# Side-chain swaps in a minibinder for a methylated-DNA--protein-cysteine methyltransferase

The target is the methylated-DNA--protein-cysteine methyltransferase from Chloroflexota, possibly a single domain of it.

Target sequence: MTTIGKLDNTPVGTIWVAASATGLVSISLWDDEPRFVAEVARLTGHAPDLAAPPGAIVTSALTELDAYLRGELRHFATPIDWAVTKPFQRQALELVCTVGYGRTSTYGAIAAQLGRPGAVRAVGQANATNPIPIIIPCHRILGADGKLHGYGARGGLETKAWLLRLEGSWLI

Starting binder sequence: MSEMSKLMLAKFKPVLEMDGVTPEKLAEMSPSEIMHYLFGPDGNDPNIDLSEFFDEDEVRFVRAFLAAEQ

A model of the two together, with the target as the first chain:
Amino acid sequence: MTTIGKLDNTPVGTIWVAASATGLVSISLWDDEPRFVAEVARLTGHAPDLAAPPGAIVTSALTELDAYLRGELRHFATPIDWAVTKPFQRQALELVCTVGYGRTSTYGAIAAQLGRPGAVRAVGQANATNPIPIIIPCHRILGADGKLHGYGARGGLETKAWLLRLEGSWLI
Amino acid sequence: MSEMSKLMLAKFKPVLEMDGVTPEKLAEMSPSEIMHYLFGPDGNDPNIDLSEFFDEDEVRFVRAFLAAEQ
């Protein structure tokens, strides 16, 4: 069973969160309920239970996201349900998770860490389609030239830049 | 535009847009060139596990196009 919740009036719009009994399955920024429900159904194969209360995992994620956006939290403890990722994507995003608060890495570095240094574009795609932004910190991955090079989460490059500035890793 | 190019354009839209790869440019590439572009040398490994990246129908499609190239 998948439940959802939201956090209104944040610097990155309304944030929607979905979780299974295992962990988070989706986070979306700058979103509305119909679009988010459709995305959750696409990721999990089932519509979320809108009548059910959010549950502990959703509540934990919203609490942590609120604190993070206020600059008061640097590490997330809410579990991730990795079943929503393809196998290569999971490997890439697990490495993305190792990039700490206030630090950045590159698509090429992640590909090299996978033992697949030629798969930079596949890593870029895996990062761009990350279903759980912020908590899986895809915003911390840059191009080799230090440029942002896109952000698959809603809100685009402006949101990516904002998150990096919050973390102190983007000074402009 | 070939069926391979259409699949890849739809599936990898974010990374293709980041690189500025147009549908016309993608259509000029062979199936093997597209695989190398996206996955590096591993994309041309005959033992590549396509299910890491694609669903079952897509795997069948990609394999058919790579086989036809030979």

All structures and changes in binding described here come from computation, not from measurement.

## Contacts with the target's Phe88, Ala122 and Gln125

The first step makes three swaps in the binder, Phe39 to Ser, Pro41 to Arg and Phe53 to Ser, and predicted affinity decreases sharply. In the starting design, Phe39 in helix 3 rests against the target's Ala122, Phe53 in a loop meets the target's Phe88, and Pro41 only grazes the target's Gly118. The variant cannot be placed reliably on the target. Replacing both rings with small polar groups plausibly removes needed hydrophobic surface, although no single swap can be blamed. The starting design remains the parent sequence, the one to which the next swaps are applied.

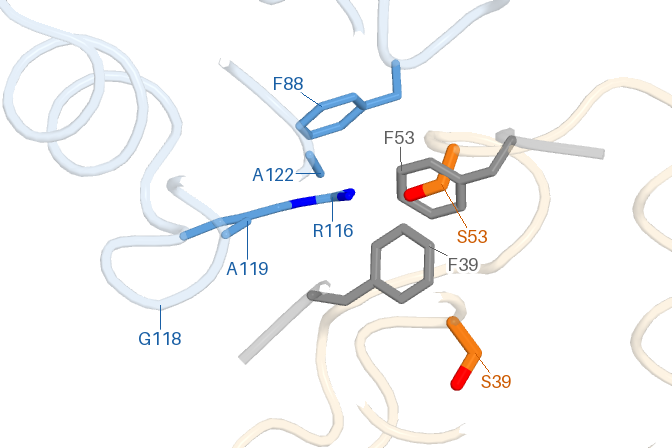
Phe53 to Ser and Phe39 to Ser, overlaid on the earlier pose near the target's Phe88, Arg116 and Ala122, with old side chains in gray, new ones in orange and target residues in blue. Only one of the repeated predictions is pictured each time, with dashes for its possible hydrogen bonds; the discussion ignores those that don't recur across predictions.

Swapping Leu38 to Met, in helix 3, leaves predicted affinity essentially unchanged. Either residue forms a main-chain hydrogen bond with the backbone of the target's Ala122. The flexible methionine also reaches the target's Arg121, but the binder's Pro14 loses its packing against the target's Gln125. Gain and loss may cancel, and leucine stays.

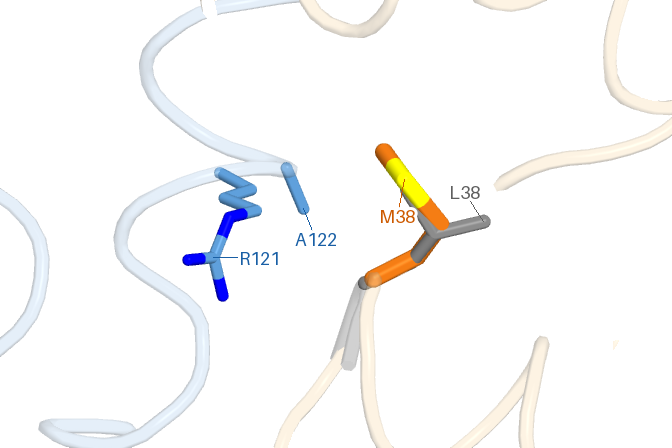
Leu38 to Met, with the target's Arg121 and Ala122.

Phe12 to His is predicted to diminish binding. The phenyl ring in helix 1 lies against the target's Gln125, whereas the histidine variant has no dependable bound arrangement. Imidazole is smaller and more polar, so it probably supplies less of the nonpolar surface used here. The parent sequence keeps Phe12.

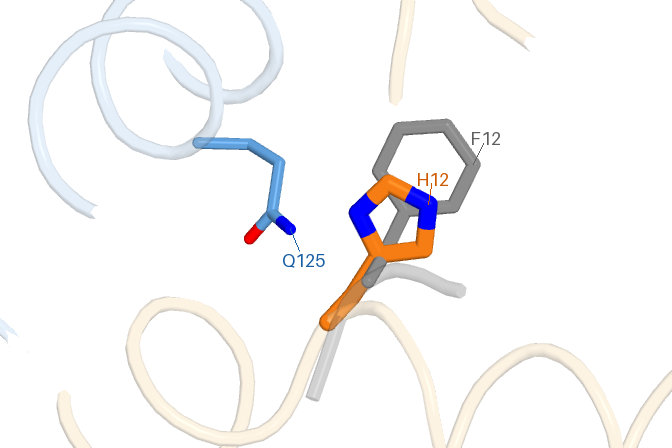
Phe12 to His, beside the target's Gln125.

## Helix 1 and the surface from Arg121 to His149 of the target

With Pro14 to Ser, predicted affinity holds about steady. Proline sits in helix 1 against the target's Gln125 and Ala128. Serine gives up that packing and makes a backbone hydrogen bond to Gln125 instead. The exchange appears to be an even one, and it is not carried forward.

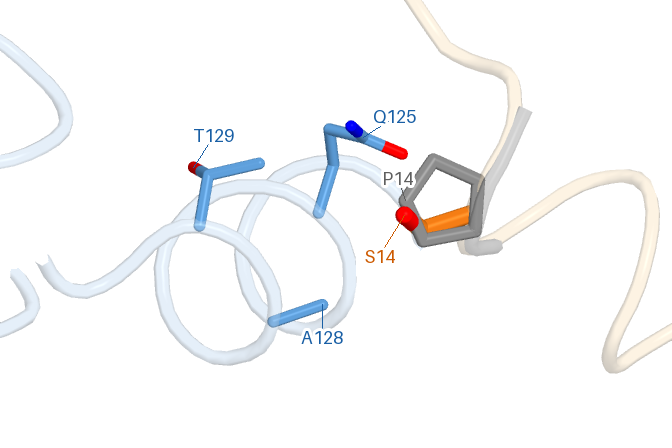
Pro14 to Ser, with the target's Gln125, Ala128 and Thr129.

Pro14 to Asp is predicted to boost binding. Aspartate retains proline's packing against the target's Gln125 and Ala128, and hydrogen-bonds to Gln125 through both its backbone and its side chain. The binder's Lys11 loses its own backbone bond to that glutamine. A carboxylate is a good acceptor for a glutamine amide, and adding this bond without sacrificing packing may be what separates aspartate from serine. The Asp14 design becomes the parent sequence.

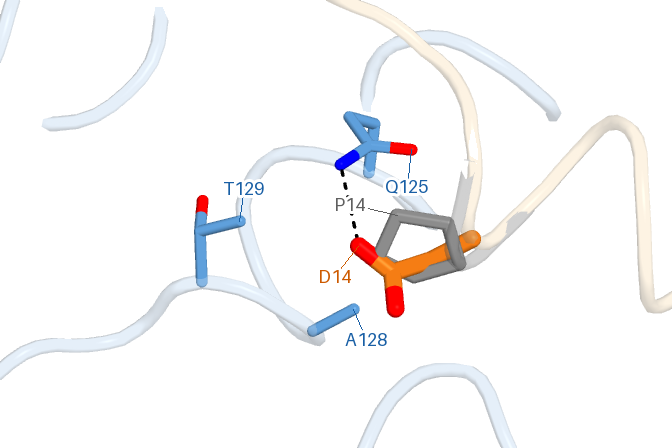
Pro14 to Asp, with the target's Gln125, Ala128 and Thr129.

When Leu38 to Met is applied to this new parent sequence, predicted affinity decreases. Methionine again keeps the main-chain bond to the target's Ala122 and adds contact with the target's Arg121. In helix 1 of the binder, Lys11 regains its backbone bond to the target's Gln125, but Asp14 no longer packs against that residue. The swap may therefore disturb how helix 1 is seated, and it is dropped.

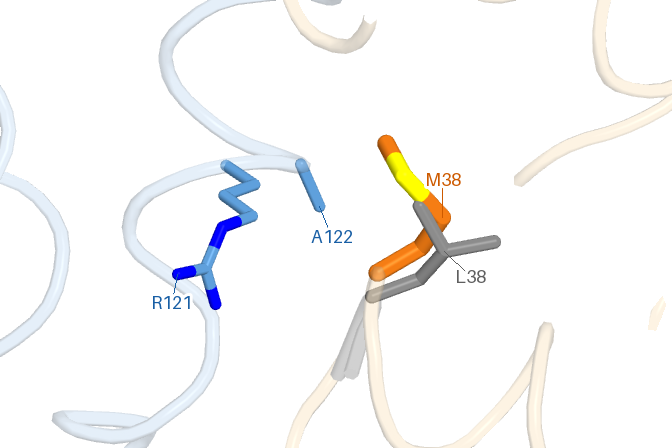
Leu38 to Met, shown against the target's Arg121 and Ala122.

The next step combines Lys13 to Asn, Val15 to His and Phe53 to Tyr, and is predicted to diminish binding greatly. In the parent sequence, Lys13 only brushes the target's Gln125. Val15 nestles among the target's Arg121, Gly124, Gln125 and Tyr151, with a backbone bond to Gln125, and Phe53 contacts the target's Phe88. No trustworthy complex emerges for the variant. Histidine may be too bulky and polar for the valine's niche, but the tyrosine hydroxyl or the asparagine could also contribute. None of the swaps is kept.

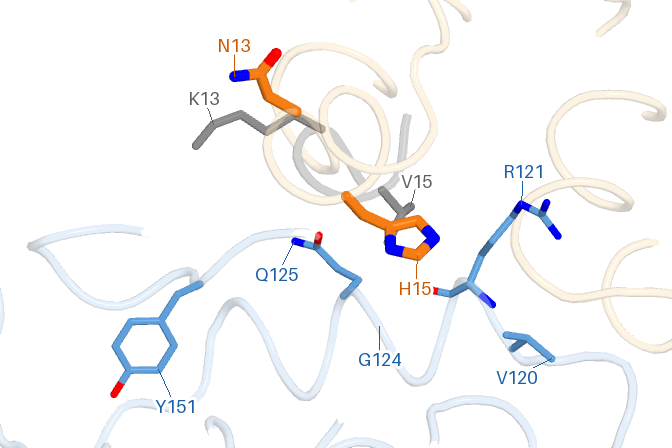
Val15 to His and Lys13 to Asn, near the target's Arg121, Gly124, Gln125 and Tyr151.

Met18 to Glu makes no appreciable difference to predicted affinity. Methionine in helix 1 lies against the target's His149 and Tyr151. Glutamate stays against His149 and forms a hydrogen bond with it, but loses the tyrosine contact. A polar interaction seems to replace a nonpolar one of similar worth, and the parent sequence retains Met18.

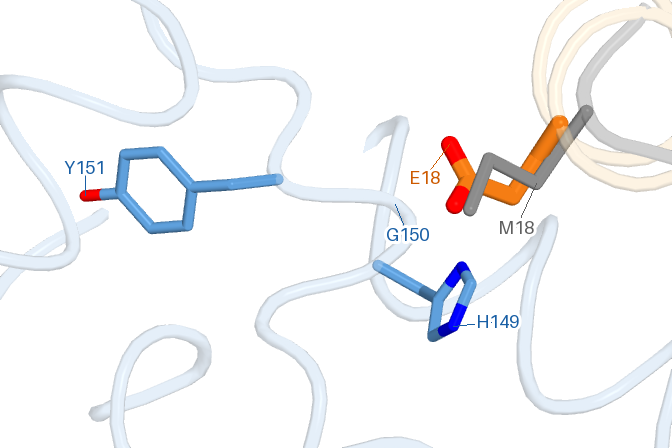
Met18 to Glu, with the target's His149, Gly150 and Tyr151.

## Helix 3 and the binder loop facing the target's Lys86 and Arg116

Predicted affinity decreases steeply when Lys13 to Asn, Leu38 to Arg and Glu52 to Ala are made together, and the variant is set aside. Lys13 has only a glancing contact with the target's Gln125, while Leu38 makes the backbone bond to the target's Ala122. The loop residue Glu52 packs against the target's Phe88, bonds to its main chain and forms a salt bridge with the target's Arg116. The variant's position on the target is unresolved. Alanine cannot make the salt bridge, and Arg38 would bring positive charge near the target's Arg121. Either could matter, and this step does not separate them.

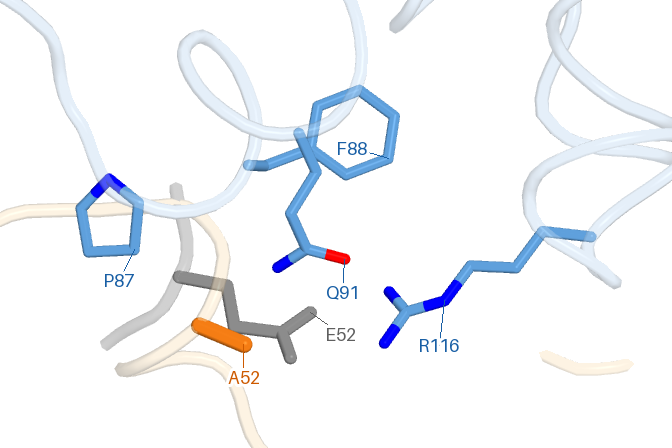
Glu52 to Ala, overlaid on the earlier pose with the target's Pro87, Phe88, Gln91 and Arg116.

Phe39 to Tyr, on its own, is predicted to diminish binding severely. Phenylalanine packs against the target's Ala122, and with tyrosine no convincing docked structure is obtained. The only chemical difference is a hydroxyl, which suggests that the ring occupies a close-fitting, nonpolar site with no room or hydrogen-bond partner for the extra group. Phe39 stays.

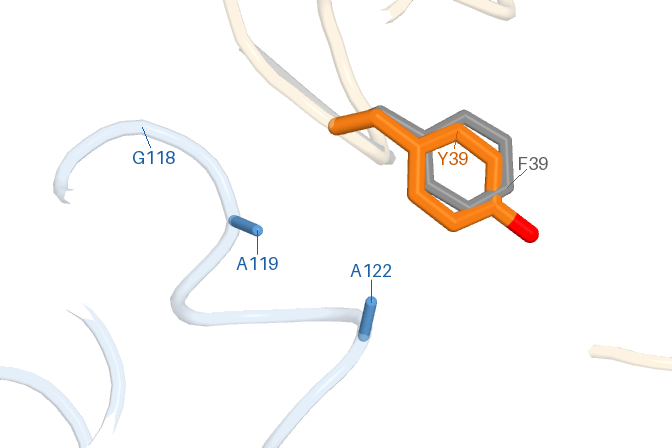
Phe39 to Tyr, with the target's Gly118, Ala119 and Ala122.

For Glu52 to Lys, predicted affinity decreases by a wide margin. The glutamate pairs with the target's Arg116 and holds the loop against the target's Phe88, while the lysine variant lacks a reliable binding mode. Reversing the charge probably turns attraction into repulsion on a patch that also carries the target's Lys86. The result fits the earlier decrease involving alanine at this position, and the parent sequence keeps its glutamate.

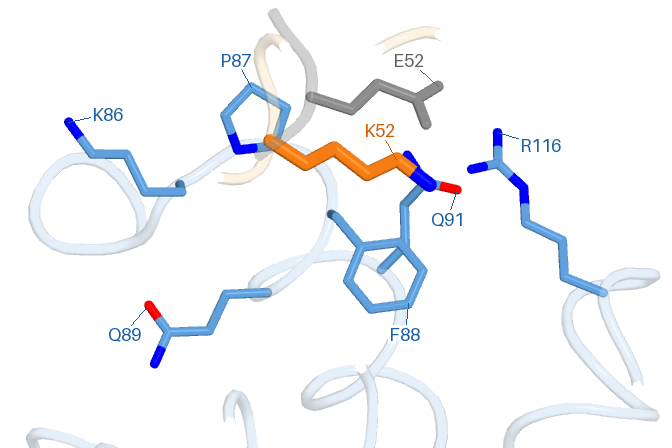
Glu52 to Lys, overlaid on the earlier pose with the target's Lys86, Phe88, Gln91 and Arg116.

A little further along the same loop, Asp55 to Phe is predicted to diminish binding. Aspartate forms a salt bridge with the target's Lys86. Phenylalanine has no charge to offer the lysine, and the placement of this variant is uncertain. The swap is not retained.

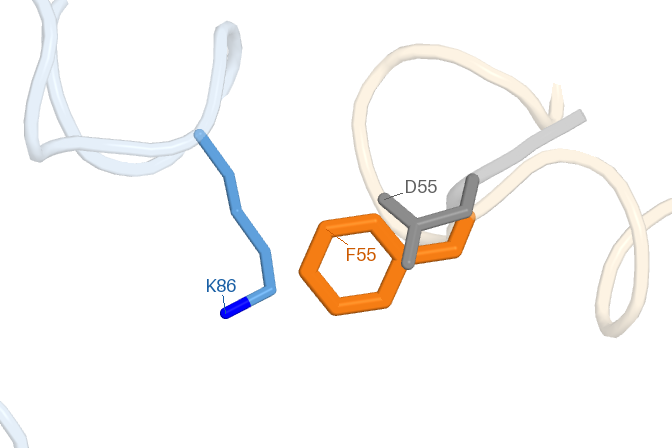
Asp55 to Phe, beside the target's Lys86.

With Asp55 to Gln, predicted affinity also decreases. Here a bound structure is available, and in it the salt bridge to the target's Lys86 gives way to a faint contact. Because a neutral polar residue and an aromatic one both fall short, the negative charge is probably what counts at this position. Asp55 remains in the parent sequence.

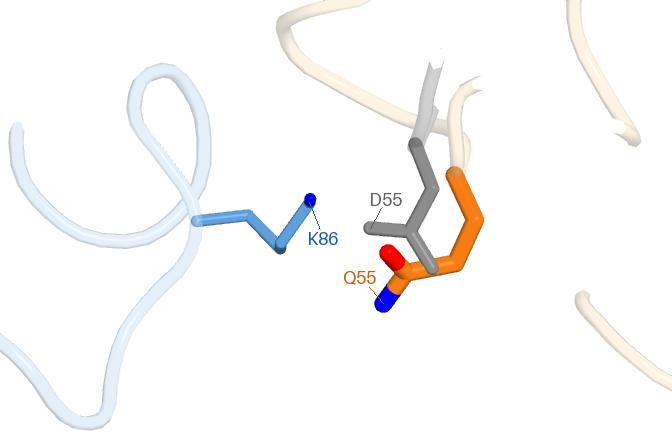
Asp55 to Gln, beside the target's Lys86.

## The margins of the interface and the target's Arg121

Together, Met18 to Glu, His36 to Val and Phe61 to Leu are predicted to boost binding substantially. Glu18 again trades methionine's contact with the target's Tyr151 for a hydrogen bond to the target's His149, against which it still packs. Positions 36 in helix 3 and 61 in helix 4 of the binder have no persistent contact with the target, before or after. Since Glu18 alone was neutral in the same parent sequence, the gain seems to need one or both of the other swaps, possibly in concert with it. They may alter the binder's internal packing, but the contacts do not reveal the cause. All three swaps enter the parent sequence.

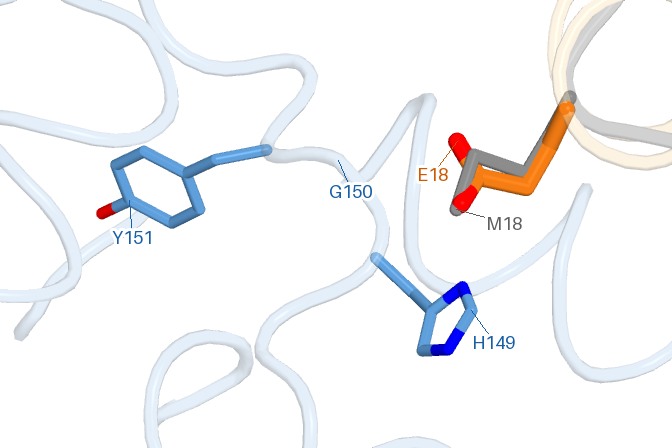
Met18 to Glu, shown against the target's His149, Gly150 and Tyr151.

Predicted affinity scarcely moves with Tyr37 to Phe. The tyrosine in helix 3 lies against the target's Arg121 and hydrogen-bonds to it through both backbone and side chain. Phenylalanine keeps the packing and the backbone bond, and the binder's Lys11 recovers its backbone bond to the target's Gln125. The hydroxyl thus appears dispensable, or its loss is offset, while either ring suits the arginine. Tyr37 is left in place.

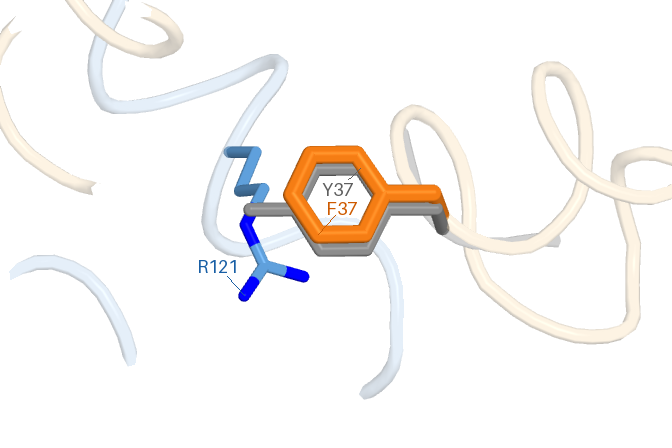
Tyr37 to Phe, with the target's Arg121.

A step joining Lys13 to Ser, Phe39 to Asn and Phe53 to Ser is predicted to diminish binding drastically. Lys13 is at the very edge of the target's Gln125, but the phenylalanines provide packing against the target's Ala122 and Phe88. The variant has no well-defined place on the target. As in the first step, small polar residues replace both rings, which is a likely cause, though the individual effects are unknown. The parent sequence is unchanged.

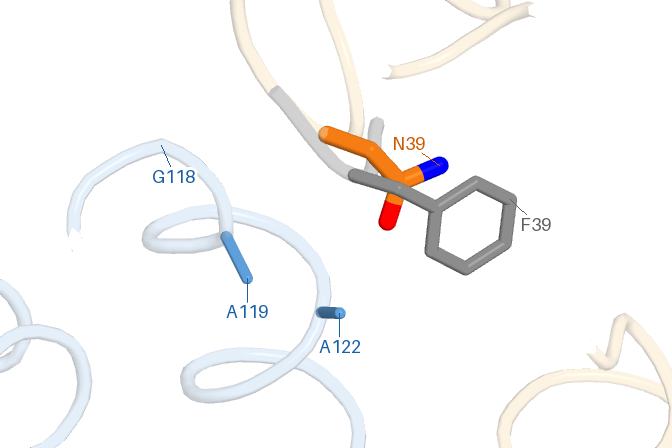
Phe39 to Asn, with the target's Gly118, Ala119 and Ala122.

Predicted affinity increases with Ile48 to Phe. Neither side chain at this loop position touches the target consistently, so direct contacts do not account for the gain. The larger ring might brace the loop that presents the binder's Glu52 and Phe53, although this is conjecture. Phe48 is carried into the parent sequence.

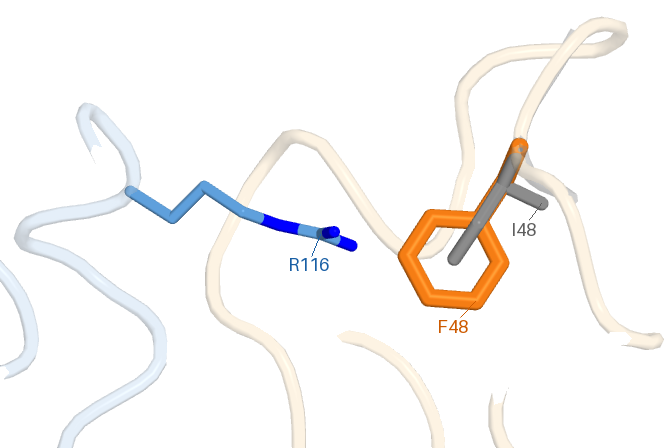
Ile48 to Phe, with the target's Arg116.

Leu38 to Met, made in the Phe48 background, is predicted to diminish binding. As before, methionine preserves the backbone bond to the target's Ala122 and packs against the target's Arg121, and this time the binder's Val15 gains contact with the target's Gly124. The contacts do not explain the decrease. Methionine brings no predicted benefit in any background tested, so its extra reach toward Arg121 seems to be of little value, and Leu38 is retained.

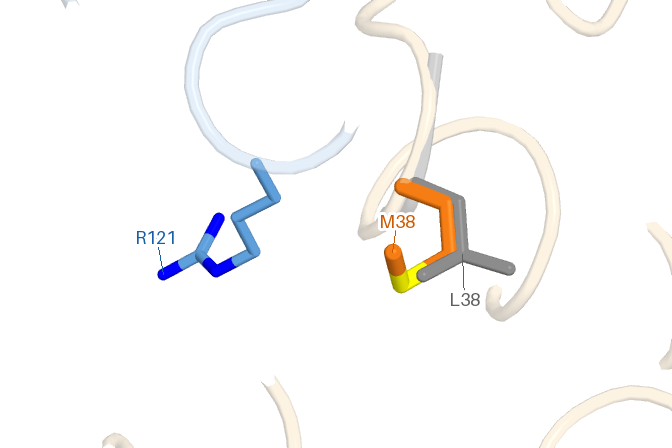
Leu38 to Met, beside the target's Arg121.

## What the target wants from a binder

The best design overall carries Pro14 to Asp, Met18 to Glu, His36 to Val, Ile48 to Phe and Phe61 to Leu. Its predicted affinity is far above that of the starting design, and its interface is modelled with confidence.

Final binder sequence: MSEMSKLMLAKFKDVLEEDGVTPEKLAEMSPSEIMVYLFGPDGNDPNFDLSEFFDEDEVRLVRAFLAAEQ

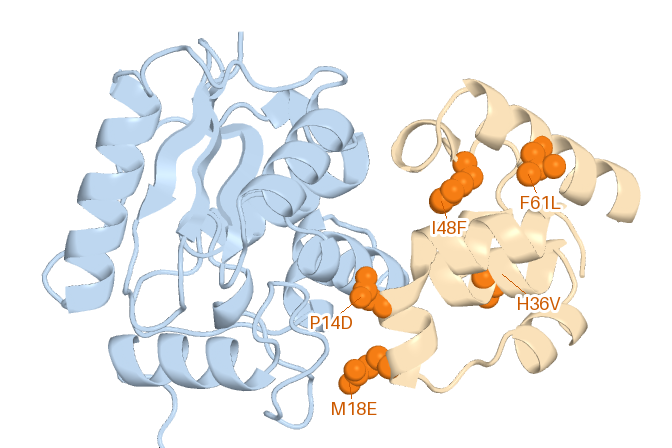
The final complex, with the target in pale blue, the binder in pale orange and the side chains that differ from the start as orange spheres.

Along the target helix bearing Arg121, Ala122 and Gln125, the predictions favor close packing supported by hydrogen bonds. The target's Gln125 is best served by the binder's Phe12 and by Asp14, which both packs and accepts a bond. The target's Arg121 meets the compact Val15, an aromatic ring at binder position 37 and a salt bridge from Asp19, which was never varied. The target's Ala122 favors an unsubstituted phenyl ring at binder position 39 and a backbone bond from Leu38, while the binder's Gly40 bonds to the main chain of the target's Gly118. Beside the target's His149, methionine and glutamate are about equal when compared alone.

On the neighboring patch, the predictions favor acidic binder side chains, with Glu52 facing the target's Arg116 and Asp55 facing its Lys86. In the final design, Glu52 also engages the target's Pro87, Phe88 and Gln91. The binder's Phe53 is worth keeping against Phe88, though it was only changed alongside other residues. Away from direct contact, Phe48 is favored, as are Val36 and Leu61 in combination with Glu18.

The predictions argue against removing or reversing the loop's negative charges, placing more polar rings at binder positions 12 and 39, and using methionine at position 38 merely because it adds a contact.